Student: What is the starting design, and how does it sit on its target?

The target is an acyl carrier protein from Bacillota: MNFEEKIISIIKNNTEGKNKDVTISTDIRKDLGIDSFDSLMVITALEDEFSIYIPDTDFEGINTVSDIIRLLLEKYPDLGEKSYD

The starting binder is a 67-residue minibinder: SPAEEEEAEMRRRLRSHVERFQAVINAAESPERRRELAARLQAFIERQKAAIREFRREMAERRRRQQ

A model of the two together, with the target as the first chain:
């Protein structure tokens, strides 16, 4: 799968979002109702998948899946060029 | 071995993640909320331990097939 699809998969697997439609415009707090613990679940899953570090403070201003993608590509542009399982 | 090194890294990352989750728990405003989050953290830990055990089993099976 591509980078965008992989991010969406990680979010669905680490929130109560299970069978919900998740797109790049989905607001993870408002539409998925995640709390700070869920946010950290998503953060740590992203770190493990991509072998990176994401400070908790970088995630404070993040609301949509698109924001997450933008954050990661600004810091790690090469992530967008890979295929993911 | 590379498999042993990868398992050690999985364990190190798990310990680091647990510390970050514990900080969120310690910041919770009520004992009831802290207990709820602790239960969620324990469930996360058990899932991660199971994943590490499965990794070990898969690596052992790969070695057997390659001999």
């Amino acid at each position: 799968m591509n980078f965008e699809e992989k991010i969406i998969s990680i979010i669905k697997n680490n929130t109560e979002g299970k069978n919900k439609d998740v797109t790049i415009s989905t607001d993870i707090r408002k539409d998925l109702g995640i709390d700070s613990f869920d946010s950290l679940m998503v953060i740590t899953a992203l770190e493990d998948e991509f072998s990176i570090y994401i400070p908790d403070t970088d995630f404070e201003g993040i609301n949509t899946v698109s924001d997450i993608i933008r954050l990661l590509l600004e810091k790690y542009p090469d992530l967008g060029e890979k295929s993911y399982d | 071995s590379p498999a042993e090194e990868e398992e050690a890294e999985m364990r190190r990352r798990l310990r680091s993640h647990v510390e970050r989750f514990q900080a969120v728990i310690n910041a919770a405003e009520s004992p009831e909320r802290r207990r709820e989050l602790a239960a969620r953290l324990q469930a996360f830990i058990e899932r991660q331990k199971a994943a590490i055990r499965e990794f070990r089993r898969e690596m052992a099976e790969r070695r057997r097939r390659q001999q």

Tutor: None of the structures or outcomes here has been tested experimentally; all are model-based predictions. The binder lays two helices against the target. On helix 1, F21 nestles among the target's F37, L40, M41 and T44, while V24 and I25 also meet F37. R13 and H17 engage target D48. R20 rests on target L40, forms salt bridges with E47 and D56, and hydrogen-bonds to the I54 backbone.

On helix 2, L37 and R40 lie against target F37, and F44 against M41. R33 pairs with target D35, and R40 with D35 and D38.

Student: What happens if the binder takes R13E and F44I?

Tutor: Predicted affinity falls sharply. The binder adopts a different pose, position 13 loses its salt bridge to target D48, and I44 meets L40 instead of M41. Glutamate may be repelled by this acidic patch, but the trial cannot separate the two mutations. The starting design remains the baseline.

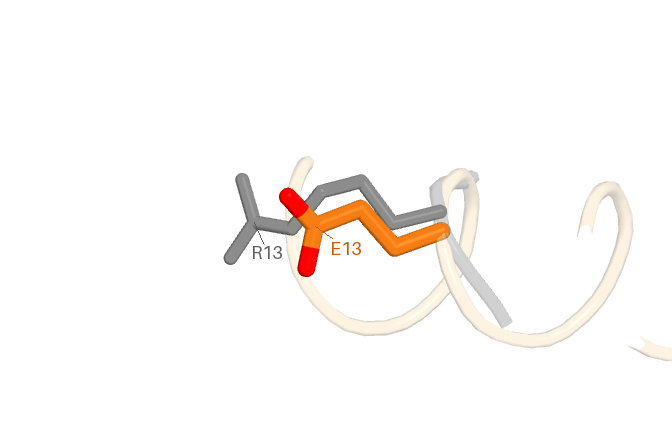
R13E, with the old binder laid onto the new pose and no target residue near enough to draw; close-ups show old side chains in gray, new ones in orange and target residues in blue. In every panel, a dashed line is a polar contact in that particular model; some don't hold up in repeat predictions, and the text doesn't count them.

Student: And E5R with Q48K?

Tutor: This pair is predicted to be beneficial and becomes the baseline. On helix 2, Q48 has no stable contact, whereas K48 forms a salt bridge with target D48. Position 5 stays off the interface, and binder H17 trades packing on D48 for a hydrogen bond to E47. The new bridge may help, as may the extra positive charge near an acidic target, but neither mutation is tested alone.

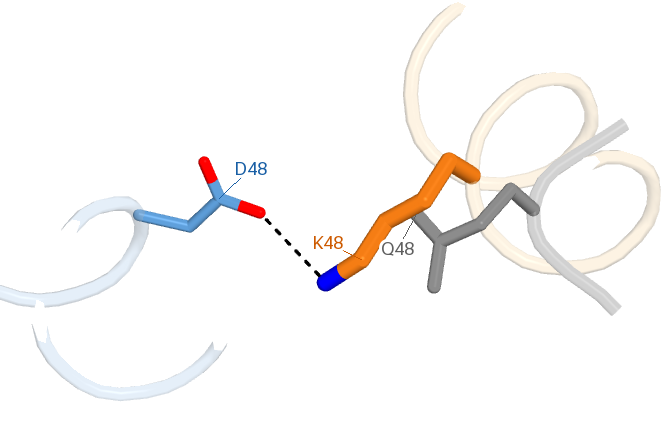
Q48K with target D48.

Student: What about L41Y on helix 2?

Tutor: It ranks lower. L41 only grazes target F37; tyrosine packs against it, but binder I25 loses its own contact there. The larger ring seems to gain at a neighbor's expense.

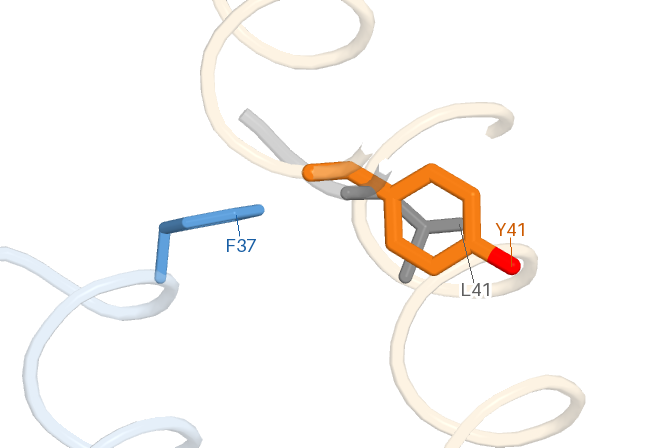
L41Y with target F37.

Student: How does S16E on helix 1 fare?

Tutor: It is predicted to be neutral, so the baseline stands. Serine has no stable contact and glutamate merely brushes target Y53, suggesting a peripheral position.

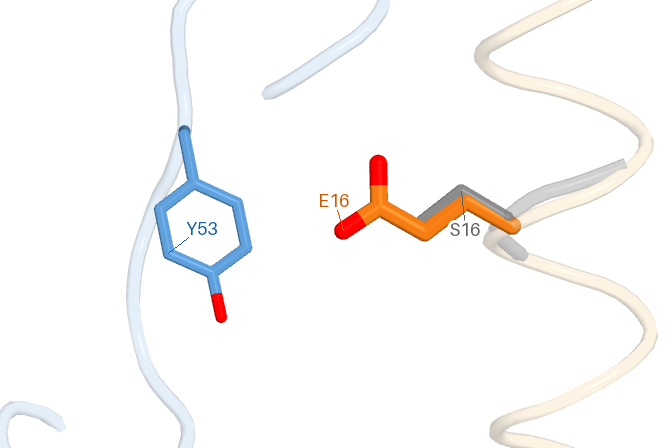
S16E with target Y53.

Student: And R20Q?

Tutor: The calculation strongly disfavors it. Glutamine still rests on target L40, but the bridges to E47 and D56 and the hydrogen bond to I54 disappear. Binder R13 picks up E47, apparently without compensating. Arginine's reach and charge both seem useful here.

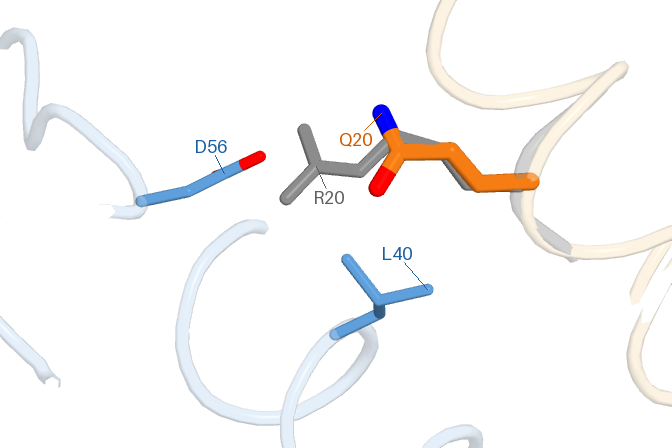
R20Q with target L40 and D56, the old binder laid onto the new pose.

Student: What does F21Y do?

Tutor: It is predicted to bind much worse. Tyrosine keeps the ring's packing and adds hydrogen bonds to target T44 and the M41 backbone, while binder F44 loses M41. Burying a hydroxyl may cost more than those bonds repay, though the contacts alone don't explain so large a drop.

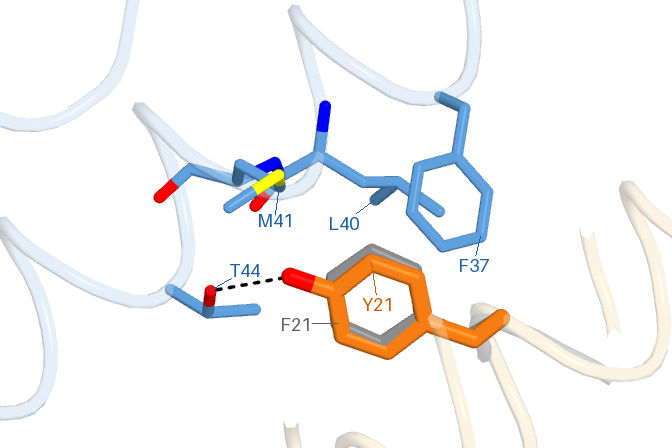
F21Y with target F37, L40, M41 and T44.

Student: Suppose F21Y comes with L37I?

Tutor: That also ranks far below the baseline. Both original residues lie against target F37, and the variant has no reliable placement. F21Y is already costly alone, so the effect of L37I is unclear.

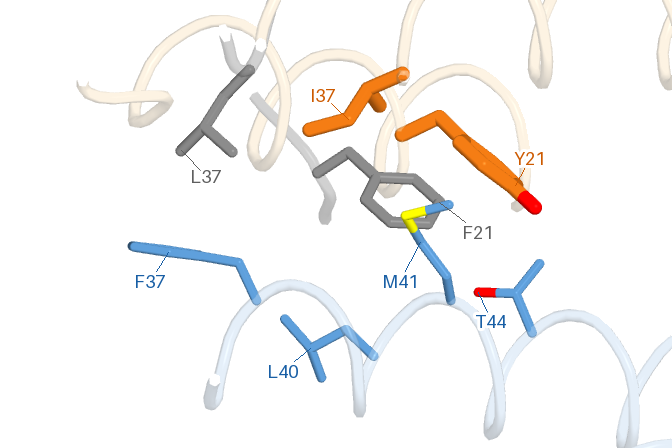
F21Y and L37I with target F37, L40, M41 and T44.

Student: What about R13F and R33K?

Tutor: Together they are predicted to be strongly deleterious. The pose shifts and both positions lose their salt bridges: F13 only skims target D48 and I52, and K33 hardly reaches D35. Phenylalanine lacks the charge and lysine is shorter than arginine, so either could contribute.

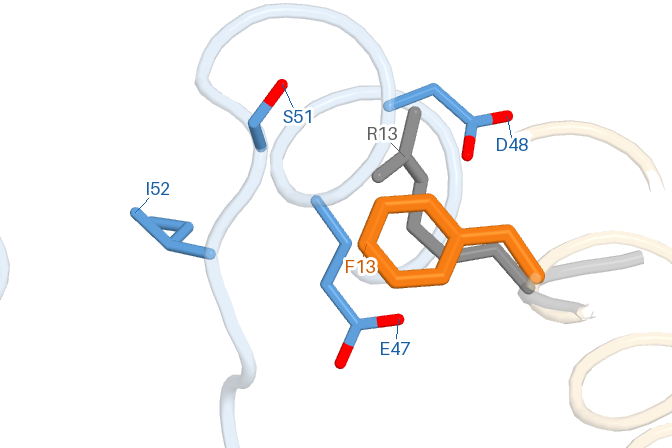
R13F with target E47, D48, S51 and I52.

Student: And R47Y on helix 2?

Tutor: Its rank is essentially unchanged, and R47 stays. Arginine only brushes target M41 and tyrosine makes no lasting contact, so little seems to be at stake.

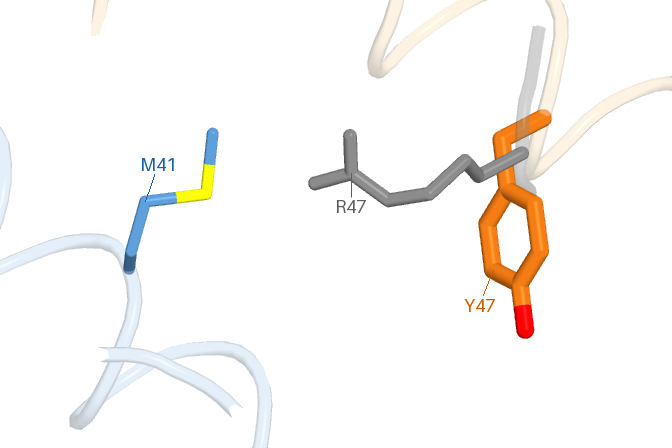
R47Y with target M41.

Student: How do R40Y and K48R fare?

Tutor: Predicted affinity drops steeply. In the baseline, R40 lies on target F37 and pairs with D38, while K48 pairs with D48; the variant has no dependable pose. K48R preserves charge, making R40Y the likelier cause, but that is an inference.

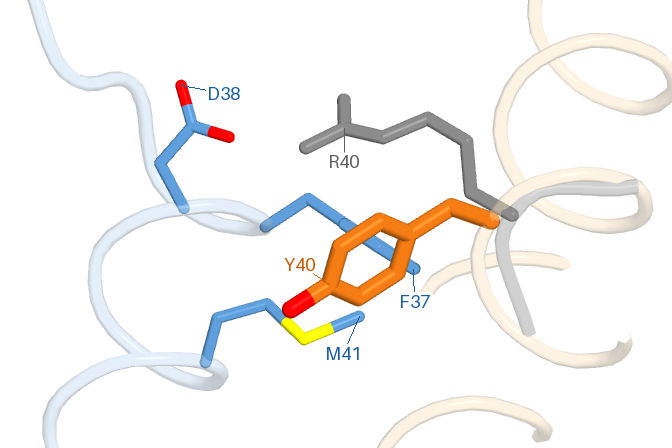
R40Y with target F37, D38 and M41, the variant laid onto the earlier design's pose.

Student: And F21I with R40N?

Tutor: The pair is heavily disfavored by the calculation. The binder sits differently, and neither new residue holds a target contact. Losing both the ring and the bridge to target D38 plausibly loosens the site around F37.

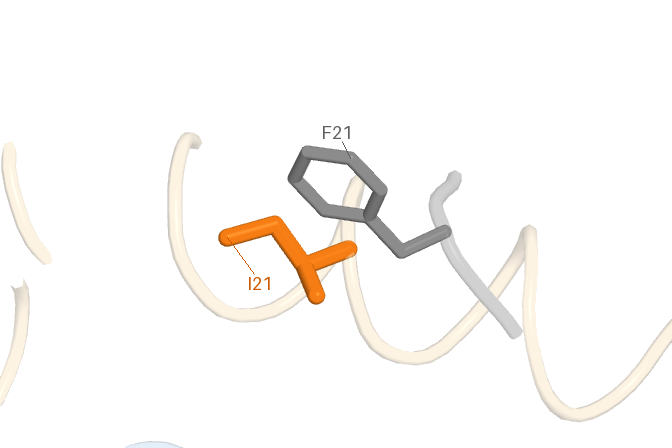
F21I, with the old binder laid onto the new pose and no target residue near enough to draw.

Student: What does R13L do alone?

Tutor: It is predicted to bind far worse. The salt bridge to target D48 goes, with no stable contact replacing it. This isolates position 13 and suggests that positive charge matters there, consistent with the glutamate and phenylalanine variants.

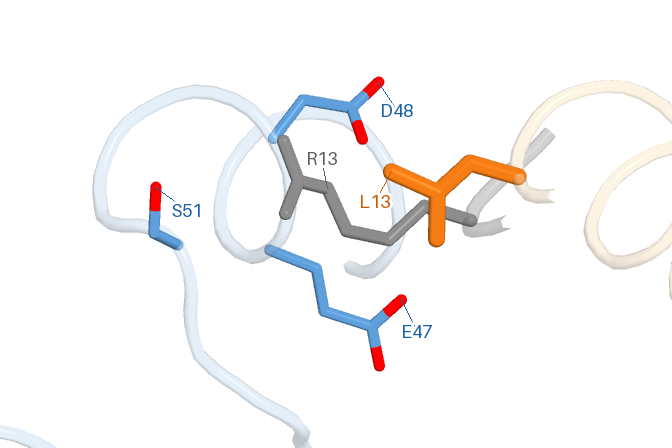
R13L with target E47, D48 and S51.

Student: What about F21W?

Tutor: It ranks much lower and cannot be placed with confidence. Tryptophan may be too bulky for the space phenylalanine fills among target F37, L40, M41 and T44.

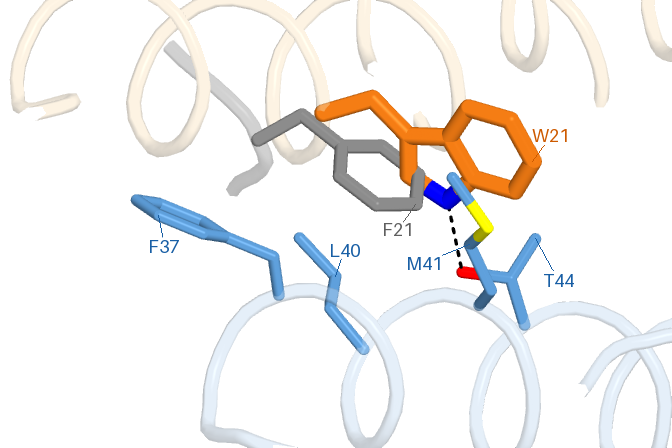
F21W with target F37, L40, M41 and T44.

Student: And F21V?

Tutor: Predicted affinity falls a long way, again with an uncertain pose. Valine is hydrophobic, but probably too short to span the patch the ring covers.

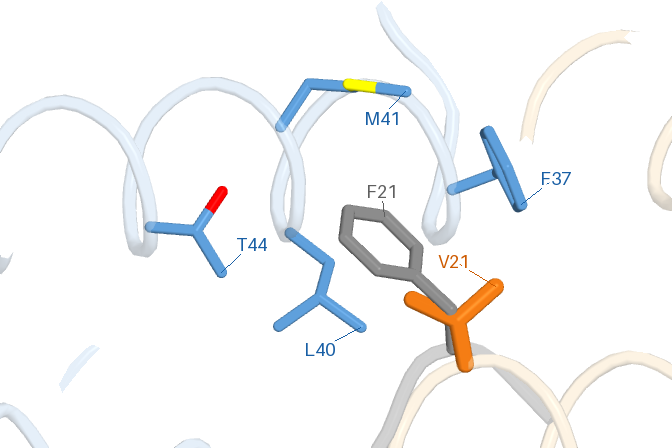
F21V with target F37, L40, M41 and T44, the variant laid onto the earlier design's pose.

Student: What happens with F21T and F44E?

Tutor: They are predicted to be highly deleterious, and no reliable pose emerges. Both original rings touch target M41. Small polar and charged replacements probably suit that greasy surface poorly, though their shares are unknown.

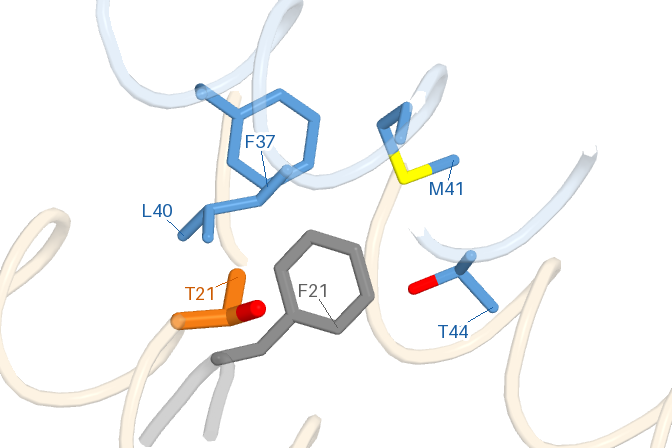
F21T with target F37, L40, M41 and T44.

Student: And F44T alone?

Tutor: The calculation favors it, and it joins E5R and Q48K in the baseline. Threonine keeps the contact with target M41, while binder R13 gains packing on E47 and V24 on S36. The smaller side chain may let helix 1 settle more closely.

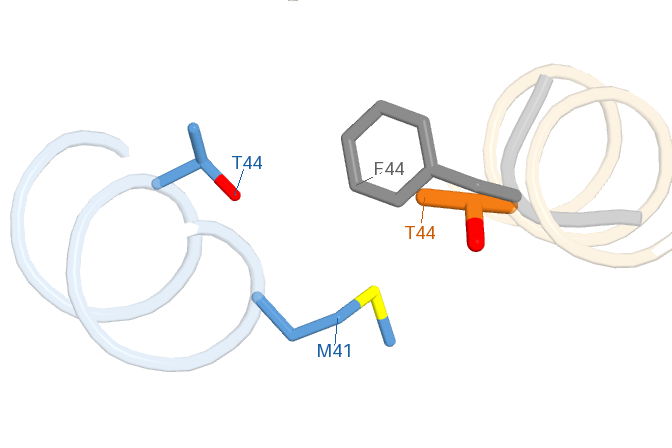
F44T with target M41 and T44.

Student: How about H17S with V24Y?

Tutor: That variant ranks far lower, with its placement in doubt. In the baseline, H17 rests on target T44 and hydrogen-bonds to E47, while V24 fits against S36 and F37. Serine may fall short, tyrosine may crowd, or both.

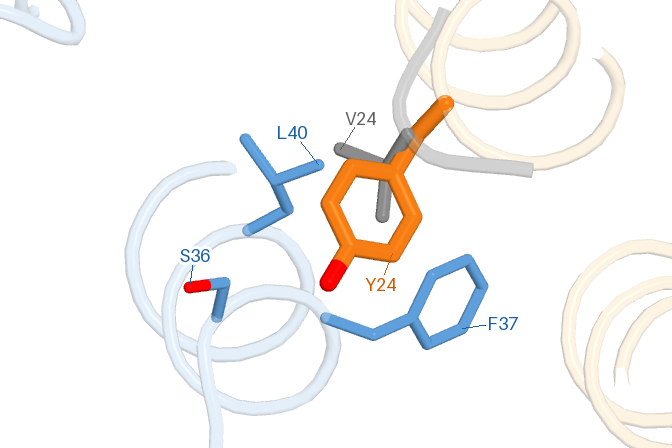
V24Y with target S36, F37 and L40.

Student: And R20A with L37M?

Tutor: The pair is predicted to bind much worse and has no trustworthy pose. Alanine cannot supply arginine's links to target E47, D56 and I54. Given R20Q, that could suffice, leaving the effect of L37M beside target F37 unresolved.

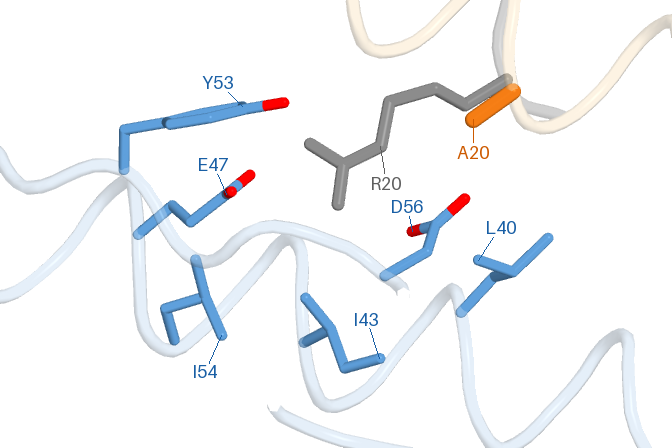
R20A with target L40, I43, E47, Y53, I54 and D56.

Student: What does F21K do?

Tutor: It is strongly disfavored, and the calculation settles on no clear pose. The target is acidic overall, but lysine here would probably put a charge into the largely nonpolar patch the ring occupies.

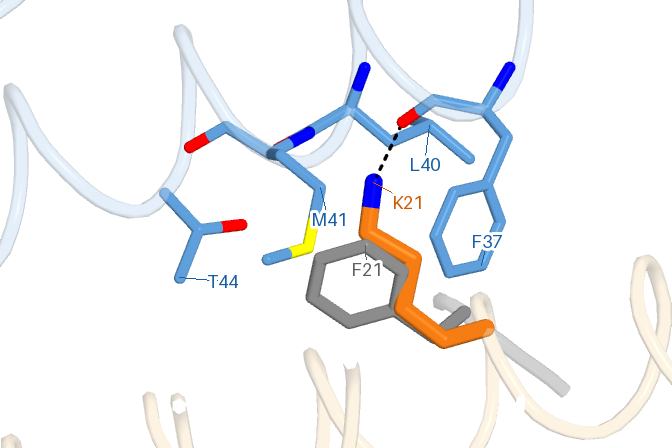
F21K with target F37, L40, M41 and T44.

Student: Which design comes out best overall?

Tutor: The one carrying E5R, Q48K and F44T, which ranks far above the start and has a confidently predicted interface. In it, binder E6 also hydrogen-bonds to target S51, and K48 to target T44.

Its sequence is: SPAEREEAEMRRRLRSHVERFQAVINAAESPERRRELAARLQATIERKKAAIREFRREMAERRRRQQ

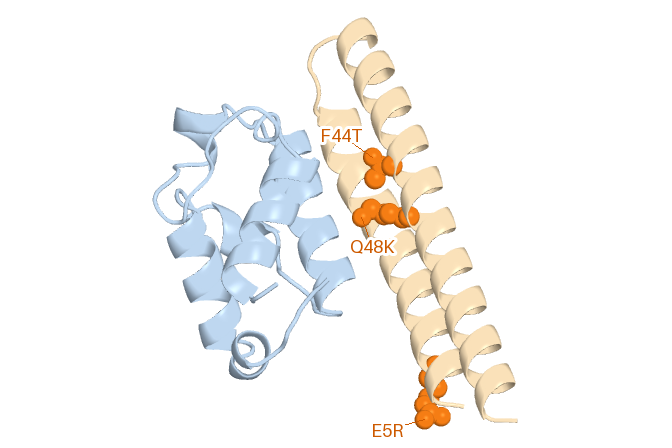
The final complex, with the target pale blue, the binder pale orange and side chains that differ from the start as orange spheres.

Student: So what does this target want from a binder?

Tutor: The predictions favor a fitted hydrophobic center with positive charges around it. Phenylalanine at binder position 21 covers target F37, L40, M41 and T44, and outranks every replacement tried. V24, I25 and L37 surround target F37, though their individual importance is untested. At binder position 44, threonine is preferred to phenylalanine against M41.

Around that center, the clearest preferences are for arginine at 13, facing target D48, and at 20, facing E47, D56 and the I54 backbone. H17, R33, R40 and K48 add polar links, but the evidence for them comes from paired mutations. Positions 16 and 47 tolerate the changes tried.

The predictions argue against removing the charge at 13 or 20, changing the size or polarity of the ring at 21, and crowding target F37 with tyrosine at 41. An added contact is no guarantee of higher predicted affinity, especially when a neighbor loses one.